# Side chains at the interface of a TsaE minibinder

The target is TsaE, a tRNA threonylcarbamoyladenosine biosynthesis protein from Flavobacteriales. The site spans its N-terminal strand, the following loop and helix, and a patch near its C-terminus.

Target sequence: MEFVYRYNTIDNFAKKITPLLKYKLVFLEGELGSGKTTLIKQFCKELGFKNQVTSPTFPLLNIYKNNDKNIYHADLYRLKNIDEINELGFYEIMENNDWFFVEWPELLYGVIDFSYTKIKIKNVDDISRIVTLTYNEF

Starting minibinder, 89 residues: SSNPDSTIADVADANGKLVRVLLVFDFDAGRFRPFDEDGNEIKDNVVGVKLIPEDDFDFKEVLDSLPDDEFFQVHREGDNVFAIIFSPN

Structure prediction before any mutation:
């Protein structure tokens, strides 16, 4: 499923497609500066989560808090190997079926056995984006 | 005619839920109109549908033809692209 939008309307776009996130494990692919982090923040806002903190134990992990639930957000750009994933507690987040947004998820492909929503962002030009939304089901 | 008079697409509704939509060409209006599975026209979410041959399709040209706050979903069928246009809320 393919969408085309201007970057300056990313809030309206995120509002429309947040209900399409079938699986709470959400992988985001896209070039540096494509707007992955901004889109994730808008999804968190639409899901009712406002307060962002960095995990003191896992510096790659950002946590958006609600009263009794958390949304997790990680950027794997600098991760070198899969063994670091186990050390960071990512499998526990996936097992608990918590909202988990992952930028640069390529290291996880073929390794995990959890269903996920995939968002691929491509630049059309400096202000316009294509999003391809797909699902990988186990 | 060789152009499709109708097609079926999965479209995000006003609540963002994915619904099956019949896109039907209205010859009097000269445009495609979107209908839900019950046969009701969708008027609160989709503001337009453009049919473009694949060979002529350009993401930027379509986007530039729209108001700054509109975006579109791409539906492909055969040699044609349907740009399904959404308005902001």

Every structure and outcome here reflects a computed picture of the interface rather than a laboratory measurement.

At the start, binder Phe72 and Val74, in strand 5, form backbone hydrogen bonds with target Val4 and Glu2. The binder's first helix lies against that same target strand. Each round modifies the running best, initially this design.

## Round 1

Q: Briefly, what does L63M do to predicted binding?

A: Essentially nothing, so leucine stays. In the binder's first helix, both residues rest against target Val4, Tyr5 and Arg6 and make a backbone hydrogen bond to Arg6. Binder Asp64 loses its salt bridge to that arginine, but the two similarly sized nonpolar side chains appear interchangeable here.

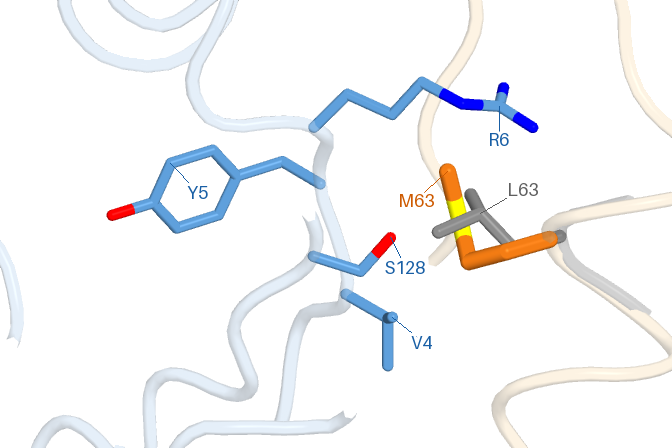
L63M, with the old side chain in gray, the new one in orange, and target Val4, Tyr5, Arg6 and Ser128 in blue. These views use one predicted model apiece and draw its polar contacts as dashes; some don't hold up in repeat predictions, and the text doesn't count them.

## Round 2

Q: Is G16V/L63Y predicted to make this a better binder?

A: No, a worse one, and the pair is dropped. Beforehand, binder Gly16 in strand 2 grazes target Pro19 and Leu20, while binder Leu63 lies along the target's first strand. The variant cannot be placed reliably, so its contacts are unknown. Added bulk at either position could be responsible.

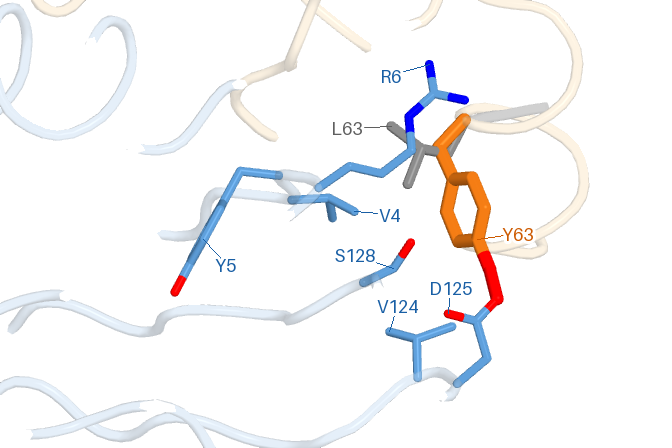
L63Y beside target Val4, Tyr5, Arg6, Val124, Asp125 and Ser128.

## Round 3

Q: Does the F71H variant represent an improvement in modelled binding?

A: No, a large regression, so phenylalanine stays. Binder Phe71, in strand 5, nestles among target Tyr5, Phe13 and Lys16. With histidine, no dependable arrangement of the complex emerges. A smaller, more polar ring probably suits this largely aromatic patch poorly.

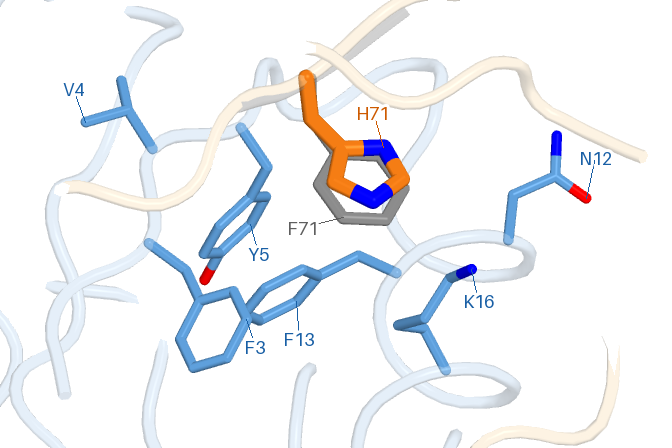
F71H among target Phe3, Val4, Tyr5, Asn12, Phe13 and Lys16.

## Round 4

Q: Is L66F expected to strengthen binding?

A: No, it is probably neutral, and it is not kept. Either side chain at this binder loop position only skims target Arg6, so the ring apparently has little to grip. Elsewhere, binder Phe71 replaces Pro88 against target Asn12, and binder Leu63 slips off target Tyr5.

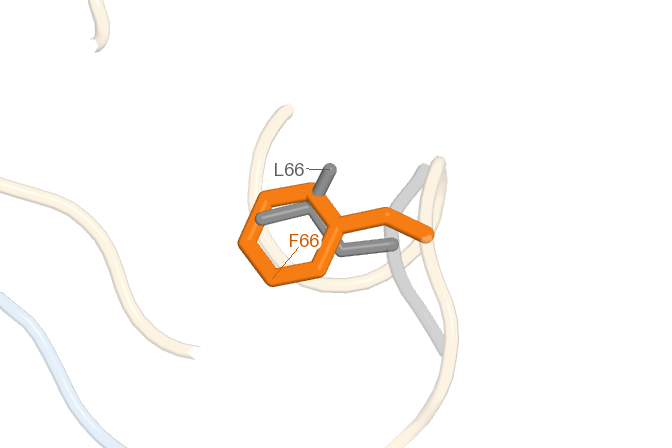
L66F, with no target residue near enough to be drawn.

## Round 5

Q: In short, how does F59Y affect computed binding?

A: It improves it, giving a new running best. In the binder's first helix, Tyr59 preserves phenylalanine's contacts with target Glu2, Val4, Val124 and Ile130 and adds a hydrogen bond to Glu2. Its hydroxyl plausibly explains the gain, suiting a nonpolar patch with an acidic edge. The improvement comes even though binder Asp64 and Asp68 lose salt bridges to target Arg6, and binder Leu63 leaves target Tyr5.

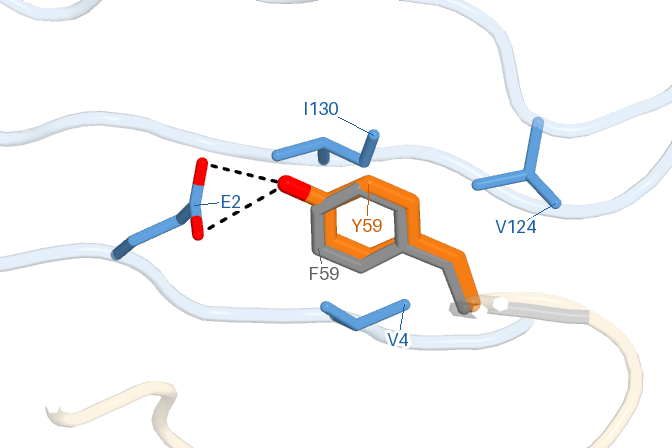
F59Y against target Glu2, Val4, Val124 and Ile130.

## Round 6

Q: Does P88T make for a better binder in the prediction?

A: No, it is much the same, and proline stays. In the running best, binder loop residue Pro88 only brushes target Asn12. Threonine sits against target Thr9 and Asn12, with a backbone hydrogen bond to the latter. The contacts do not explain why this brings no benefit.

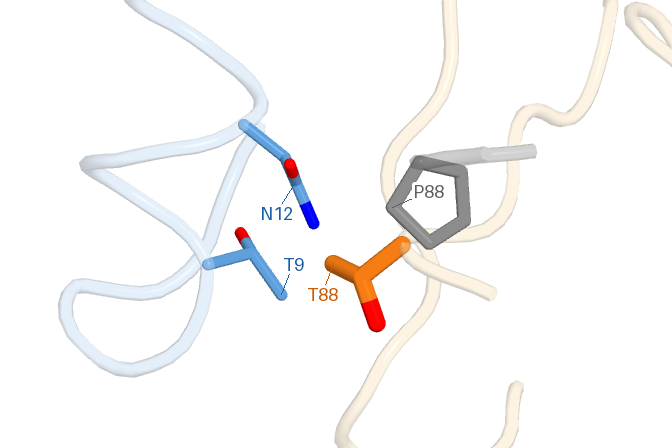
P88T near target Thr9 and Asn12.

## Round 7

Q: Is the A12I variant an improvement in predicted binding?

A: Yes, and it becomes the running best. Binder Ala12, in strand 1, touches target Lys16, whereas isoleucine reaches target Phe3 and Leu20. The larger, branched side chain probably covers these hydrophobic residues better. At target Arg6, binder Asp64 regains its salt bridge while binder Pro67 loses a backbone hydrogen bond.

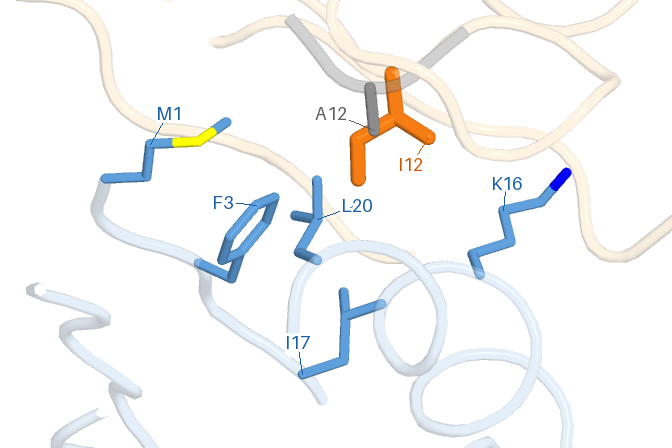
A12I with target Met1, Phe3, Lys16, Ile17 and Leu20.

## Round 8

Q: Is L63E likely to strengthen modelled binding?

A: No, it probably weakens it, and it is discarded. Binder Glu63 retains leucine's contacts with target Val4 and Arg6, including the backbone hydrogen bond, and adds a hydrogen bond to target Ser128. Partly burying a charge beside the valine may cost more than the new bond returns.

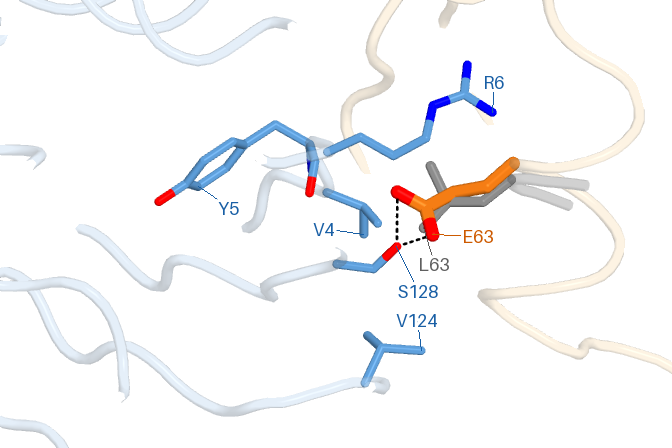
L63E alongside target Val4, Tyr5, Arg6, Val124 and Ser128.

## Round 9

Q: Briefly, what is the predicted effect of Y59F on binding?

A: It impairs it, so tyrosine stays. Binder Phe59 still meets target Glu2, Val4, Val124 and Ile130, but the hydrogen bond to Glu2 disappears. New contacts from binder Pro67 to target Arg6 and binder Pro88 to target Asn12 do not compensate. Together with round 5, this points to the value of the hydroxyl.

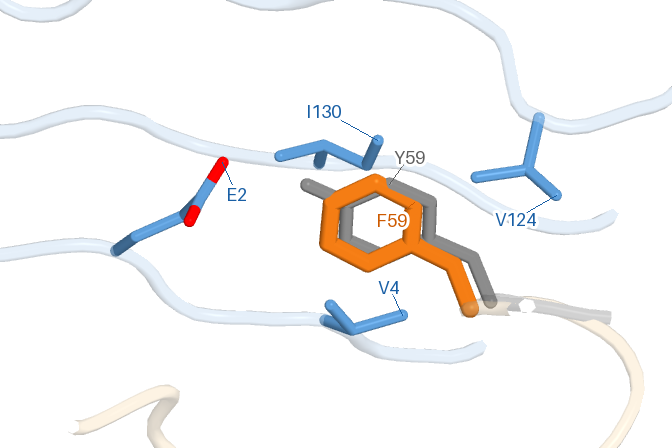
Y59F beside target Glu2, Val4, Val124 and Ile130.

## Round 10

Q: Is L63M/D68E expected to make this a better binder?

A: Yes, and both substitutions carry forward. Binder Met63 keeps leucine's contacts and adds target Tyr5. In the following binder loop, Asp68 has only glancing contact with target Arg6, Asn8 and Thr9, whereas Glu68 makes backbone hydrogen bonds to Arg6 and Thr9 and a hydrogen bond to Asn8. Binder Leu66 and Pro67 also gain backbone hydrogen bonds to target Arg6, as binder Asp64 loses its salt bridge.

The loop seems to settle more closely against the target. Since L63M alone is neutral in round 1, Glu68 or the combination may be responsible, although that earlier comparison uses a different background.

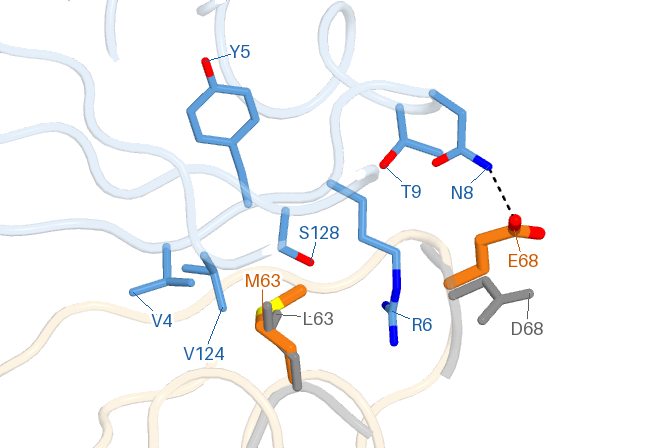
L63M/D68E with target Val4, Tyr5, Arg6, Asn8 and Thr9 among the residues drawn.

## Round 11

Q: Does I12Y/Y59F represent an advance in computed binding?

A: No, a large regression, and neither is kept. Binder Tyr12 holds on to target Leu20 but trades target Phe3 for Lys16, and binder Asn45 loses its hydrogen bond to that lysine. Binder Phe59 again lacks the hydrogen bond to target Glu2. The drop exceeds that for Y59F alone in round 9, suggesting that tyrosine also fits position 12 poorly, though it is not tested separately.

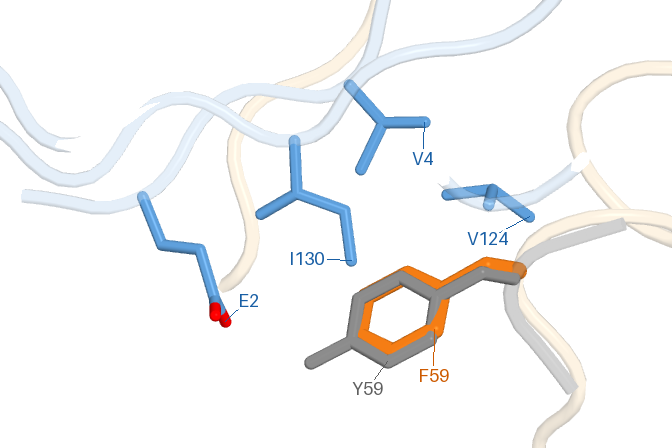
The Y59F substitution facing target Glu2, Val4, Val124 and Ile130.

## Round 12

Q: Is K43T/N45A/F86Y predicted to strengthen binding?

A: Yes, it likely does, and all three join the running best. Binder loop position 43 has no lasting target contact with either residue. Nearby, Ala45 gives up asparagine's hydrogen bond to target Lys16. In binder strand 6, Tyr86 just grazes target Phe3, where Phe86 has no consistent contact.

A close approach between the negative charges of binder Asp64 and target Asp125 disappears, but it also does so in round 11. These contacts do not readily explain the gain, and no single substitution can take the credit.

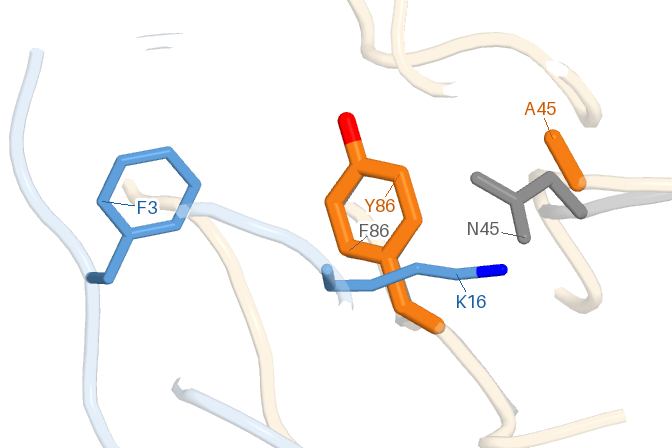
N45A/F86Y with target Phe3 and Lys16.

## Round 13

Q: In brief, what does D10L/D64P/E68I do to modelled binding?

A: It impairs it severely, and the set is dropped. Binder positions 10, in strand 1, and 64, in the first helix, lose their faint contacts with target Met1 and Arg6, respectively. Binder Ile68 makes a backbone hydrogen bond to target Asn8 in place of those to Arg6 and Thr9. Binder Lys60 loses its salt bridge to target Asp125, though binder Phe71 picks up target Asn12. Proline may distort the helix and isoleucine may shift the loop, but the effects cannot be separated.

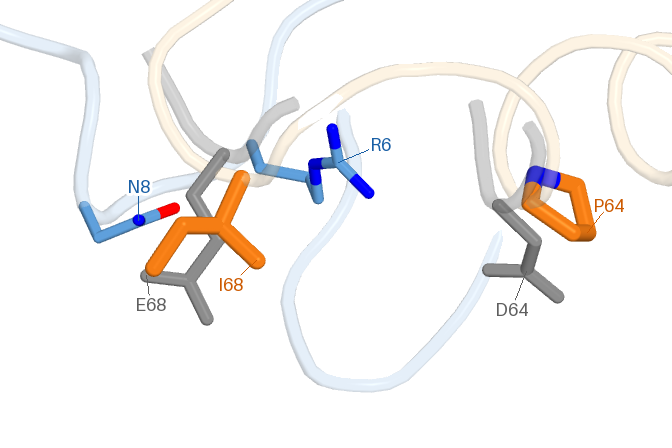
D64P/E68I near target Arg6 and Asn8.

## Round 14

Q: Does L18P/R76M give a better predicted binder?

A: No, a worse one, so the running best stands. In binder strand 2, Leu18 touches target Met1 and Leu20, while proline reaches only Leu20. In binder strand 5, replacing Arg76 with methionine removes a salt bridge to target Glu2 and leaves no persistent contact. Reduced packing, proline's poor fit in strands and the lost charge pair could each contribute.

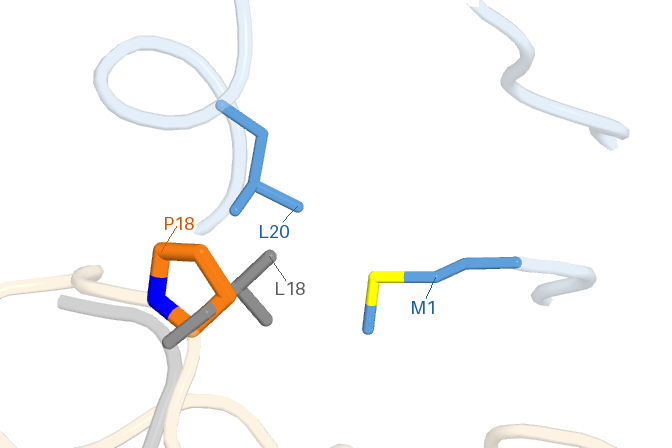
L18P beside target Met1 and Leu20.

## Round 15

Q: Does the S87V variant improve expected binding to the target?

A: No, it is neither better nor worse, and serine stays. Binder loop residue Ser87 lightly meets target Lys16, while valine makes a backbone hydrogen bond to it. Binder Asn89 also bonds to that lysine, and binder Glu68 to target Asn8. Such polar contacts may gain little if water can satisfy the same groups.

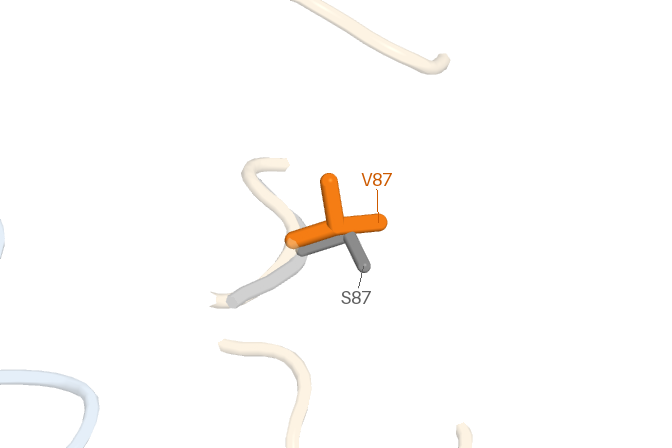
S87V, with no target residue within drawing range.

## Round 16

Q: Is E68R/Q73R/V74K likely to strengthen computed binding?

A: No, it probably weakens it greatly, and none is retained. Binder Arg68 keeps the backbone hydrogen bond to target Arg6 but loses that to Thr9. In binder strand 5, Arg73 adds target Met1 to glutamine's contact with target Phe3. Binder Lys74 preserves valine's strand pairing and forms a salt bridge with target Glu2, while binder Arg76 loses its own. One bridge thus seems merely to displace another, and the added positive charges may repel binder Arg76 or target Arg6. The individual effects remain unresolved.

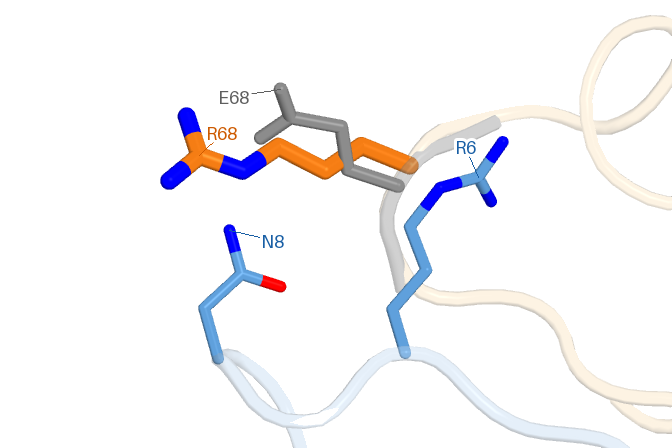
E68R next to target Arg6 and Asn8.

## What this target wants from a binder

The overall best is the round 12 design, carrying A12I/K43T/N45A/F59Y/L63M/D68E/F86Y. Its predicted binding is far better than that of the start, and its interface is modelled with confidence.

Final sequence: SSNPDSTIADVIDANGKLVRVLLVFDFDAGRFRPFDEDGNEITDAVVGVKLIPEDDFDYKEVMDSLPEDEFFQVHREGDNVFAIIYSPN

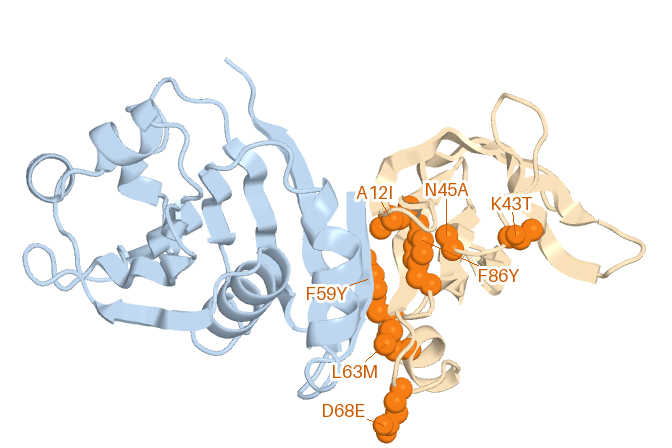
The whole final complex, with the target in pale blue, the binder in pale orange, and side chains that differ from the start as orange spheres.

The predictions favor a binder that pairs with the target's first strand through the backbone of positions 72 and 74, with hydrophobic packing around it. Binder position 71 prefers phenylalanine to histidine against the target's aromatic residues, while aliphatic Ile12 and Leu18 cover target Leu20. Binder position 59 favors tyrosine, which combines ring packing with a hydrogen bond to target Glu2. Position 63 suits nonpolar leucine or methionine better than glutamate.

Around this core, the favored design holds the binder's Glu68 loop against target Arg6 and Thr9, and pairs binder Lys60 and Arg76 with target Asp125 and Glu2, respectively. Evidence from combined substitutions is less certain, but it argues against proline at binder positions 18 and 64, tyrosine at 12, extra bulk at 16 and 63 together, and accumulated positive charge at 68, 73 and 74. Additional contacts from the binder's C-terminal tail bring no predicted advantage.